The target is a type II toxin-antitoxin system RatA family toxin from a Gammaproteobacteria bacterium.

Target sequence: MEYFEKTINIDEPVENIYSVIANINHYPDFLPYCISTTIMSIDNDIITARINFDFYRMKISICTKNKNTKNESIQMKLIDGPFSKFNAVWLFSETTSSSTQIKYSMEFTVLNPLIALLIKKNINTFIEKFIEAFRRQIKSQRN

Starting nanobody, numbered sequentially along the chain: EVQLVESGGGVVQPGGSLRLSCVASRITDDFNLMAWYRQTPGNQRDWLATISDSGIKNYADSVKGRFTVSRDNAKNTVYLQMNSLRPEDTALYYCRDFSDGYWGQGTLVTVSS

This is the structural model for those sequences.
Amino acid sequence: MEYFEKTINIDEPVENIYSVIANINHYPDFLPYCISTTIMSIDNDIITARINFDFYRMKISICTKNKNTKNESIQMKLIDGPFSKFNAVWLFSETTSSSTQIKYSMEFTVLNPLIALLIKKNINTFIEKFIEAFRRQIKSQRN
Amino acid sequence: EVQLVESGGGVVQPGGSLRLSCVASRITDDFNLMAWYRQTPGNQRDWLATISDSGIKNYADSVKGRFTVSRDNAKNTVYLQMNSLRPEDTALYYCRDFSDGYWGQGTLVTVSS
């Protein structure tokens, strides 16, 4: 069982941040390594989506079931992917009317040893690239 | 409708420990996110800790290392173990269910010498 958490502070109102992070349809437009996404179903506040990544010619496909609580949280659970277990939680807290703290927590178990090695060696780099991509996208969506 | 009842508050000396309980009338088995907050007079509620149904835990920096959140789903109960208590931990402590947005009525913790 691997566990990862990160605290991120962004000088934006929570609505601007949440709308970008929750909108999986647009991930291929800006998120590094993301080649495609598919919304498979929406049932009230529960969304099932598939996200396809290409990490250094290693293709990884993840299907998750997500519960969105607007501007407060996103809870993610695995349906299908290279994991025997995967759960994640995004927490959003406005620190001021124009600043937000995000806490991201993830637990996972990877059965494929090549994928596990890739993640273990590179997770901090992947996270930093994802954070930077999110920051840029959030800034560009200030409308 | 979900009802939340906090208990376990009381008066304790600095450095002491208390365990708070939050009993819910119903806890869903999926996507249940429970949290602890506290409030002092004249201030907004401060977030302290969160626990998911899978057991993912998060803590505010002010309590990390001193407080531990846990849950017993068979009893529909969430706990907050508070160690190394300080006078600034004196507050009304609330439980929250993010899934339905409900709050409990609170349990008072007083840390004084």

All structures and binding effects described here are computed, not measured.

## Leu33 to Tyr

In the binder's CDR1, the swap is leucine 33 to tyrosine. Against the starting design, the variant loses heavily on predicted affinity. Leu33 rests against target Gln75 and Val89, whereas the tyrosine variant cannot be placed reliably on the target. The aromatic ring may be too large for this space.

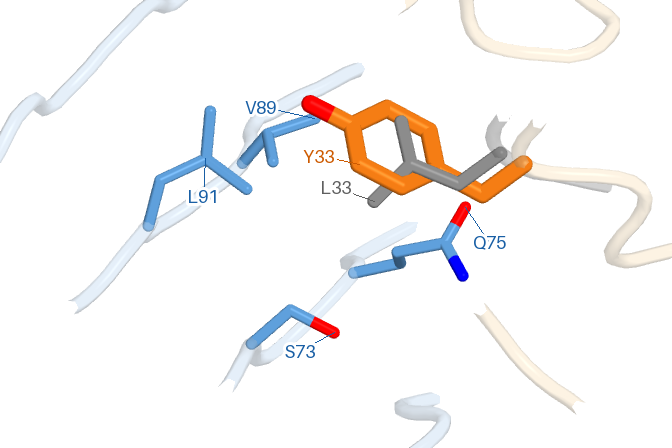
Leucine 33 (gray) to tyrosine (orange), with target Ser73, Gln75, Val89 and Leu91 (blue). Throughout, dashed lines are the polar contacts of just the one model drawn; the discussion ignores those that don't recur across predictions.

## Leu33 to Glu

Swapping binder leucine 33 to glutamate is predicted to be strongly unfavorable for binding. No dependable model of the complex emerges. A plausible cause is the cost of burying a carboxylate beside target Val89, where leucine offers a nonpolar surface.

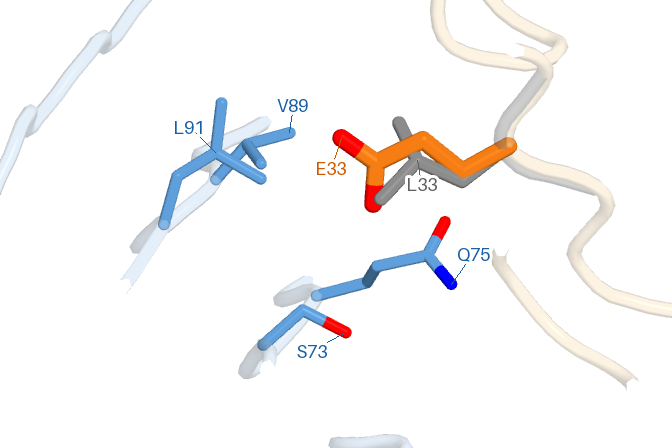
Leucine 33 to glutamate, overlaid on the earlier pose, with target Ser73, Gln75, Val89 and Leu91.

## Leu33 to Ile

Changing binder leucine 33 to isoleucine gives worse computed binding than the starting design. The loss is smaller than with tyrosine or glutamate, but the binding mode is again uncertain. Isoleucine keeps leucine's size and hydrophobicity while branching nearer the backbone, so shape probably matters against target Gln75 and Val89. Leu33 stays.

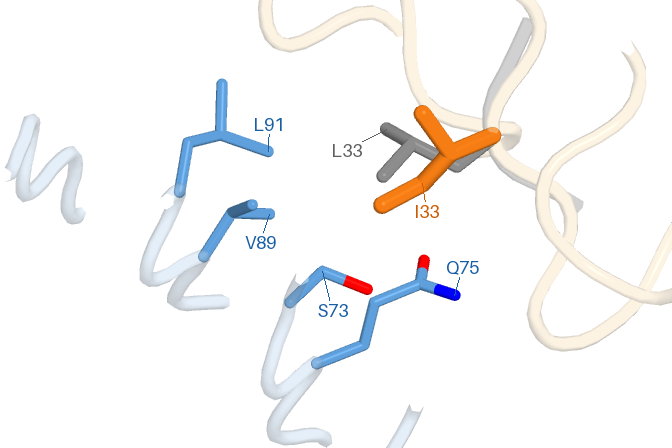
Leucine 33 to isoleucine, with target Ser73, Gln75, Val89 and Leu91.

## Asn58 to Asp

With asparagine 58 to aspartate in the binder's CDR2, predicted affinity rises relative to the starting design. Both residues lie against target Leu91 and hydrogen-bond to target Ser105. Aspartate also brings a negative charge near target Glu5, normally a penalty, so the contacts do not explain the gain. This variant becomes the best design so far.

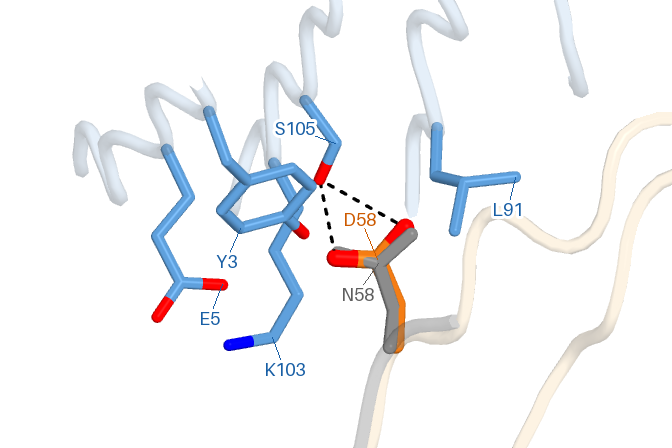
Asparagine 58 to aspartate, with target Tyr3, Glu5, Leu91, Lys103 and Ser105.

## Phe98 to Tyr

In the binder's CDR3, the swap is phenylalanine 98 to tyrosine. Against the best design so far, the variant roughly ties on predicted affinity. The ring stays against target Ser73 and exchanges target Leu91 for Glu72, apparently an even trade. The swap is not kept.

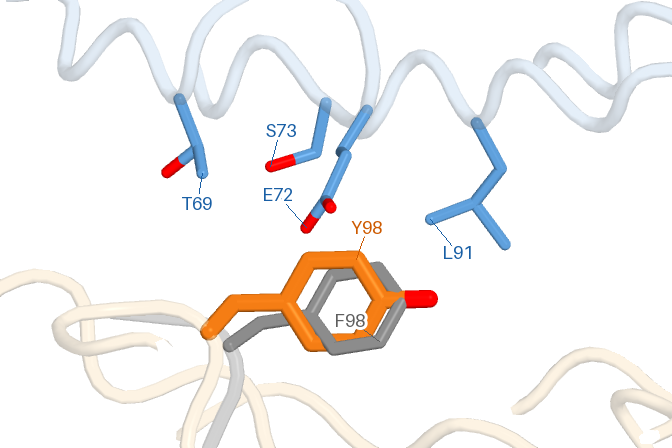
Phenylalanine 98 to tyrosine, with target Thr69, Glu72, Ser73 and Leu91.

## Ser99 to Phe

Swapping serine 99 to phenylalanine in the binder's CDR3 is predicted to be highly unfavorable for binding. Serine only grazes target Lys67 and Gln75, and with phenylalanine the binder finds no well-defined position. These polar surroundings may leave little room for a bulky hydrophobic ring. Ser99 stays.

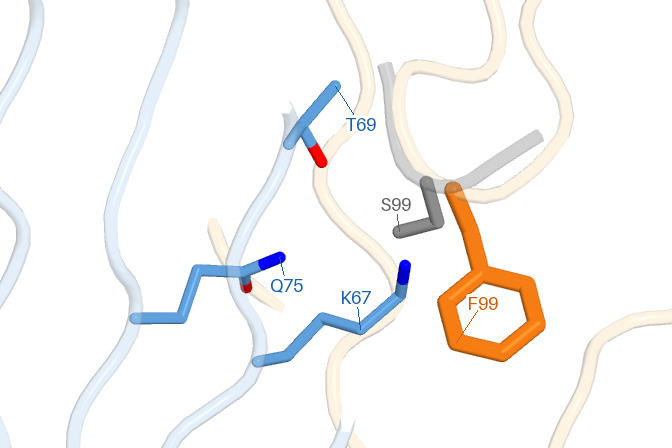
Serine 99 to phenylalanine, with target Lys67, Thr69 and Gln75.

## Asn32 to Ala

Changing asparagine 32 to alanine in the binder's CDR1 gives far worse computed binding than the best design so far. The complex is no longer modelled with confidence, which the marginal contact of Asn32 with target Gln75 hardly explains. Asparagine may instead shape the loop that presents binder Phe31 and Leu33, and it is retained.

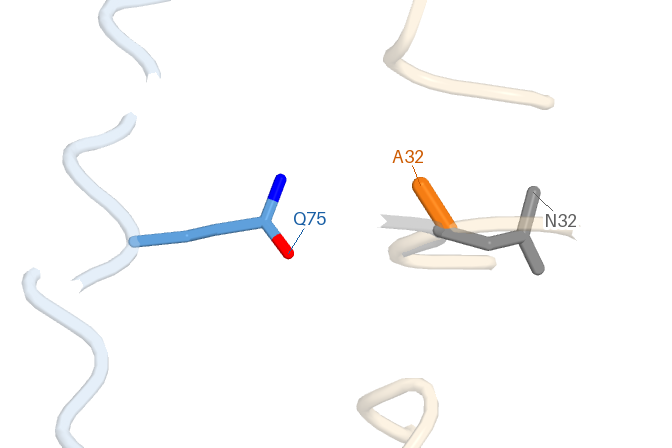
Asparagine 32 to alanine, overlaid on the earlier pose, with target Gln75.

## Asp30 to Ser

With aspartate 30 to serine in the binder's CDR1, predicted affinity stays about level with the best design so far. Aspartate forms a salt bridge with target Lys77, which serine scarcely reaches. The bridge seems to add little, perhaps because binder Asp53 also pairs with that lysine. Serine is not carried forward.

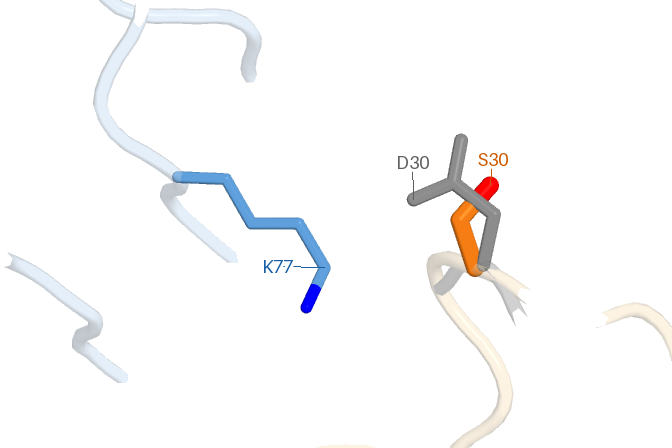
Aspartate 30 to serine, with target Lys77.

## Asp30 to Met

The swap here is binder aspartate 30 to methionine. Against the best design so far, the variant essentially ties on predicted affinity. Methionine lies along target Lys77 in place of the salt bridge, while binder Phe31 gains contact with target Ile46, and binder Phe98 with target Glu72. Position 30 appears tolerant of varied chemistry, and Asp30 remains.

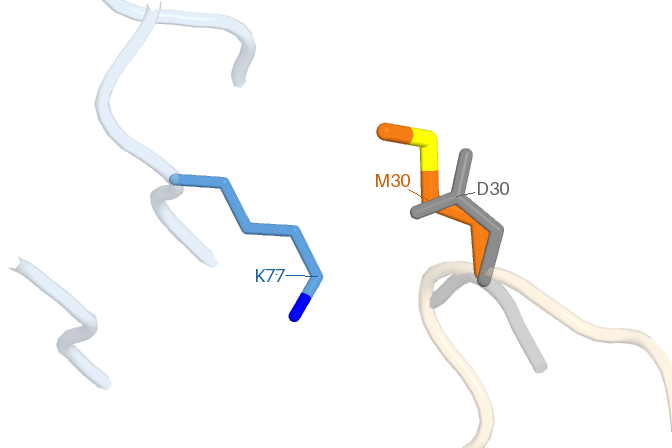
Aspartate 30 to methionine, with target Lys77.

## Arg96 to Phe

Swapping arginine 96 to phenylalanine in the binder's CDR3 is predicted to be very unfavorable for binding. The salt bridge to target Glu72 is removed, and the variant has no reliable docked arrangement. The charge pair may be an anchor, although a poorly fitting ring could also contribute. Arg96 stays.

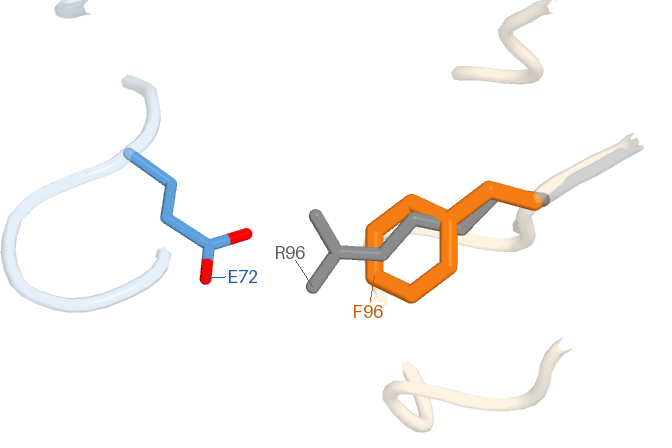
Arginine 96 to phenylalanine, overlaid on the earlier pose, with target Glu72.

## Phe98 to Asn

Changing binder phenylalanine 98 to asparagine gives better computed binding than the best design so far. The ring's packing against target Ser73 and Leu91 gives way to light contact with target Thr69 and Glu72, and binder Phe31 now reaches target Ile46. Removing the ring may let the binder settle better, although the same Ile46 contact brings no net gain in the Met30 variant. Asn98 is carried forward with Asp58.

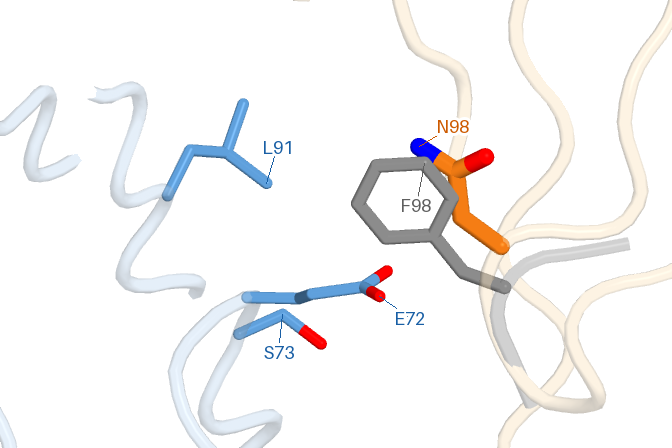
Phenylalanine 98 to asparagine, with target Glu72, Ser73 and Leu91.

## Asn98 to Thr

With binder asparagine 98 to threonine, predicted affinity falls sharply relative to the best design so far. Both residues merely brush target Thr69 and Glu72, so the contacts leave the loss unexplained. Being small and polar is evidently not enough, and threonine's branching might disturb the loop. Asn98 stays.

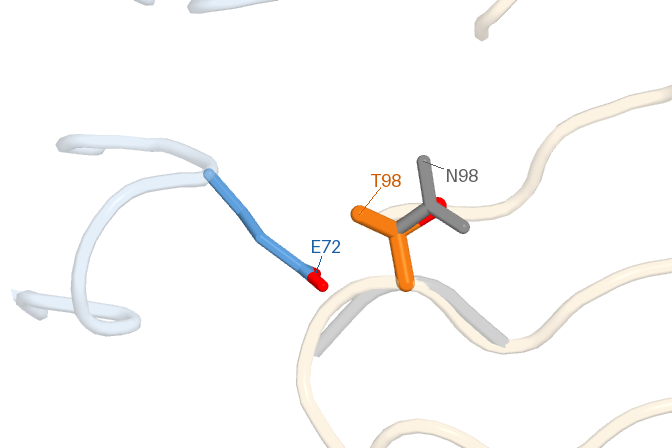
Asparagine 98 to threonine, with target Glu72.

## Thr50 to Trp

In the binder's CDR2, the swap is threonine 50 to tryptophan. Against the best design so far, the variant loses by a wide margin on predicted affinity. Threonine fits against target Leu91, whereas tryptophan leaves the binder's placement uncertain. The much larger indole probably holds the two surfaces apart. Thr50 is retained.

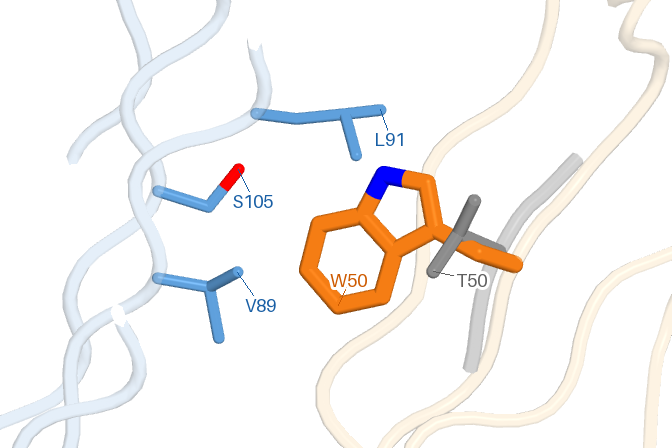
Threonine 50 to tryptophan, with target Val89, Leu91 and Ser105.

## Ser52 to Asn

Swapping serine 52 to asparagine in the binder's CDR2 is predicted to be strongly unfavorable for binding. Asparagine presses against target Val89, which serine only skims, and binder Leu33 loses its own contact with that valine. Binder Ser54 gains a hydrogen bond to target Asn87, and binder Asp58 meets target Lys103. These additions seem not to repay the replacement of leucine by a polar amide on Val89, and Ser52 stays.

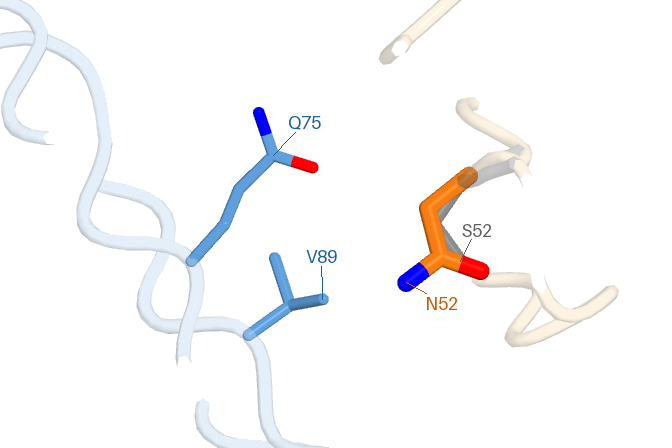
Serine 52 to asparagine, with target Gln75 and Val89.

## Asp58 to Ile

Changing binder aspartate 58 to isoleucine gives better computed binding than the best design so far. The hydrogen bond to target Ser105 disappears, as does the like charge near target Glu5. Isoleucine packs across target Val89, Leu91, Lys103 and Ser105, and binder Asp61 gains a salt bridge with target Lys103. Since aspartate outperforms neutral asparagine, charge relief alone is an unlikely explanation, and the broader packing and new bridge probably contribute. Ile58 is carried forward with Asn98.

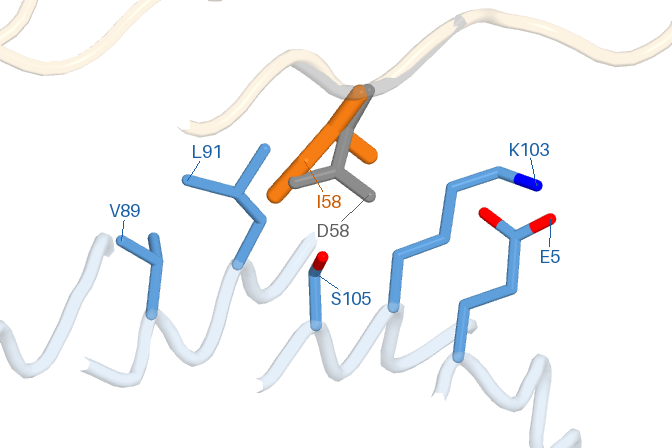
Aspartate 58 to isoleucine, with target Glu5, Val89, Leu91, Lys103 and Ser105.

## Asp29 to Glu

With aspartate 29 to glutamate in the binder's CDR1, predicted affinity stays about level with the best design so far. Neither residue makes lasting contact with the target, so lengthening the side chain at the same charge presumably changes little. Asp29 remains.

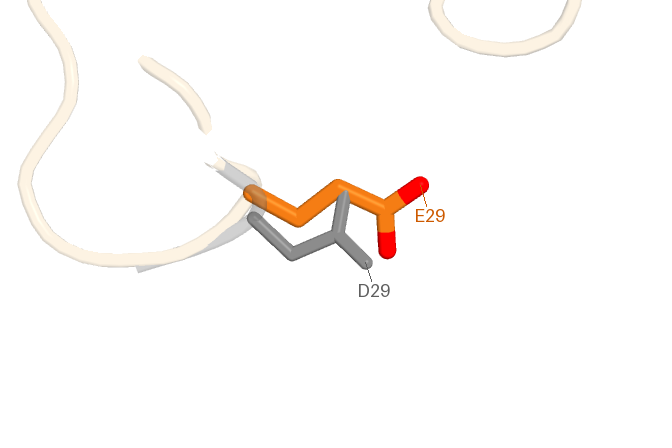
Aspartate 29 to glutamate, with no target residue near enough to be drawn.

## The best design and what the predictions favor

Best design overall: EVQLVESGGGVVQPGGSLRLSCVASRITDDFNLMAWYRQTPGNQRDWLATISDSGIKIYADSVKGRFTVSRDNAKNTVYLQMNSLRPEDTALYYCRDNSDGYWGQGTLVTVSS

This design differs from the start by asparagine 58 to isoleucine, reached through aspartate, and phenylalanine 98 to asparagine. Its predicted binding is far better than that of the starting design, and its interface is modelled with confidence.

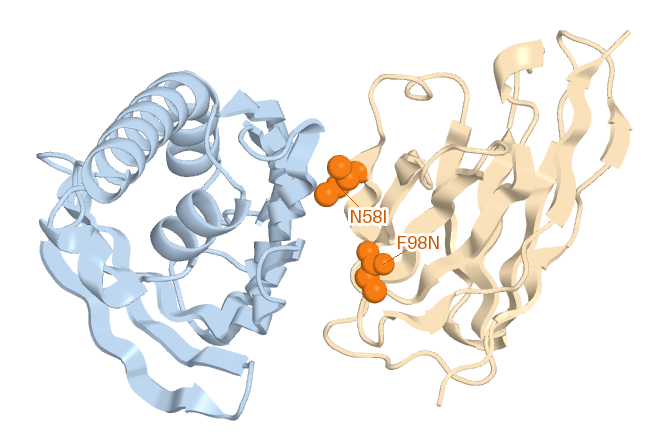
The final complex, with the target in pale blue, the binder in pale orange and the side chains that differ from the start as orange spheres.

The predictions favor a binder that covers Val89 and Leu91 on the target's strands with closely fitting side chains of moderate size: leucine at binder position 33, isoleucine at 58 and threonine at 50. Binder Phe31 spreads over target Ile46, Lys65 to Lys67, Gln75 and Lys77, and binder Trp47 and Ile56 extend the packing, although no variant tests these positions.

Complementary charges accompany this packing. Binder Arg96, paired with target Glu72, appears important, whereas binder Asp30, paired with target Lys77, is replaceable. Binder Asp53, Asp61 and Lys64 form modelled salt bridges with target Lys77, Lys103 and Glu5, respectively, but their individual value is untested.

Light contact does not make a position free to change: the predictions prefer asparagine at binder positions 32 and 98, and serine at 52 and 99. They disfavor aromatic rings at 33, 50, 96 and 99, negative charge at 33, branching near the backbone at 33 and 98, and added contacts that come at the expense of binder Leu33 resting on target Val89.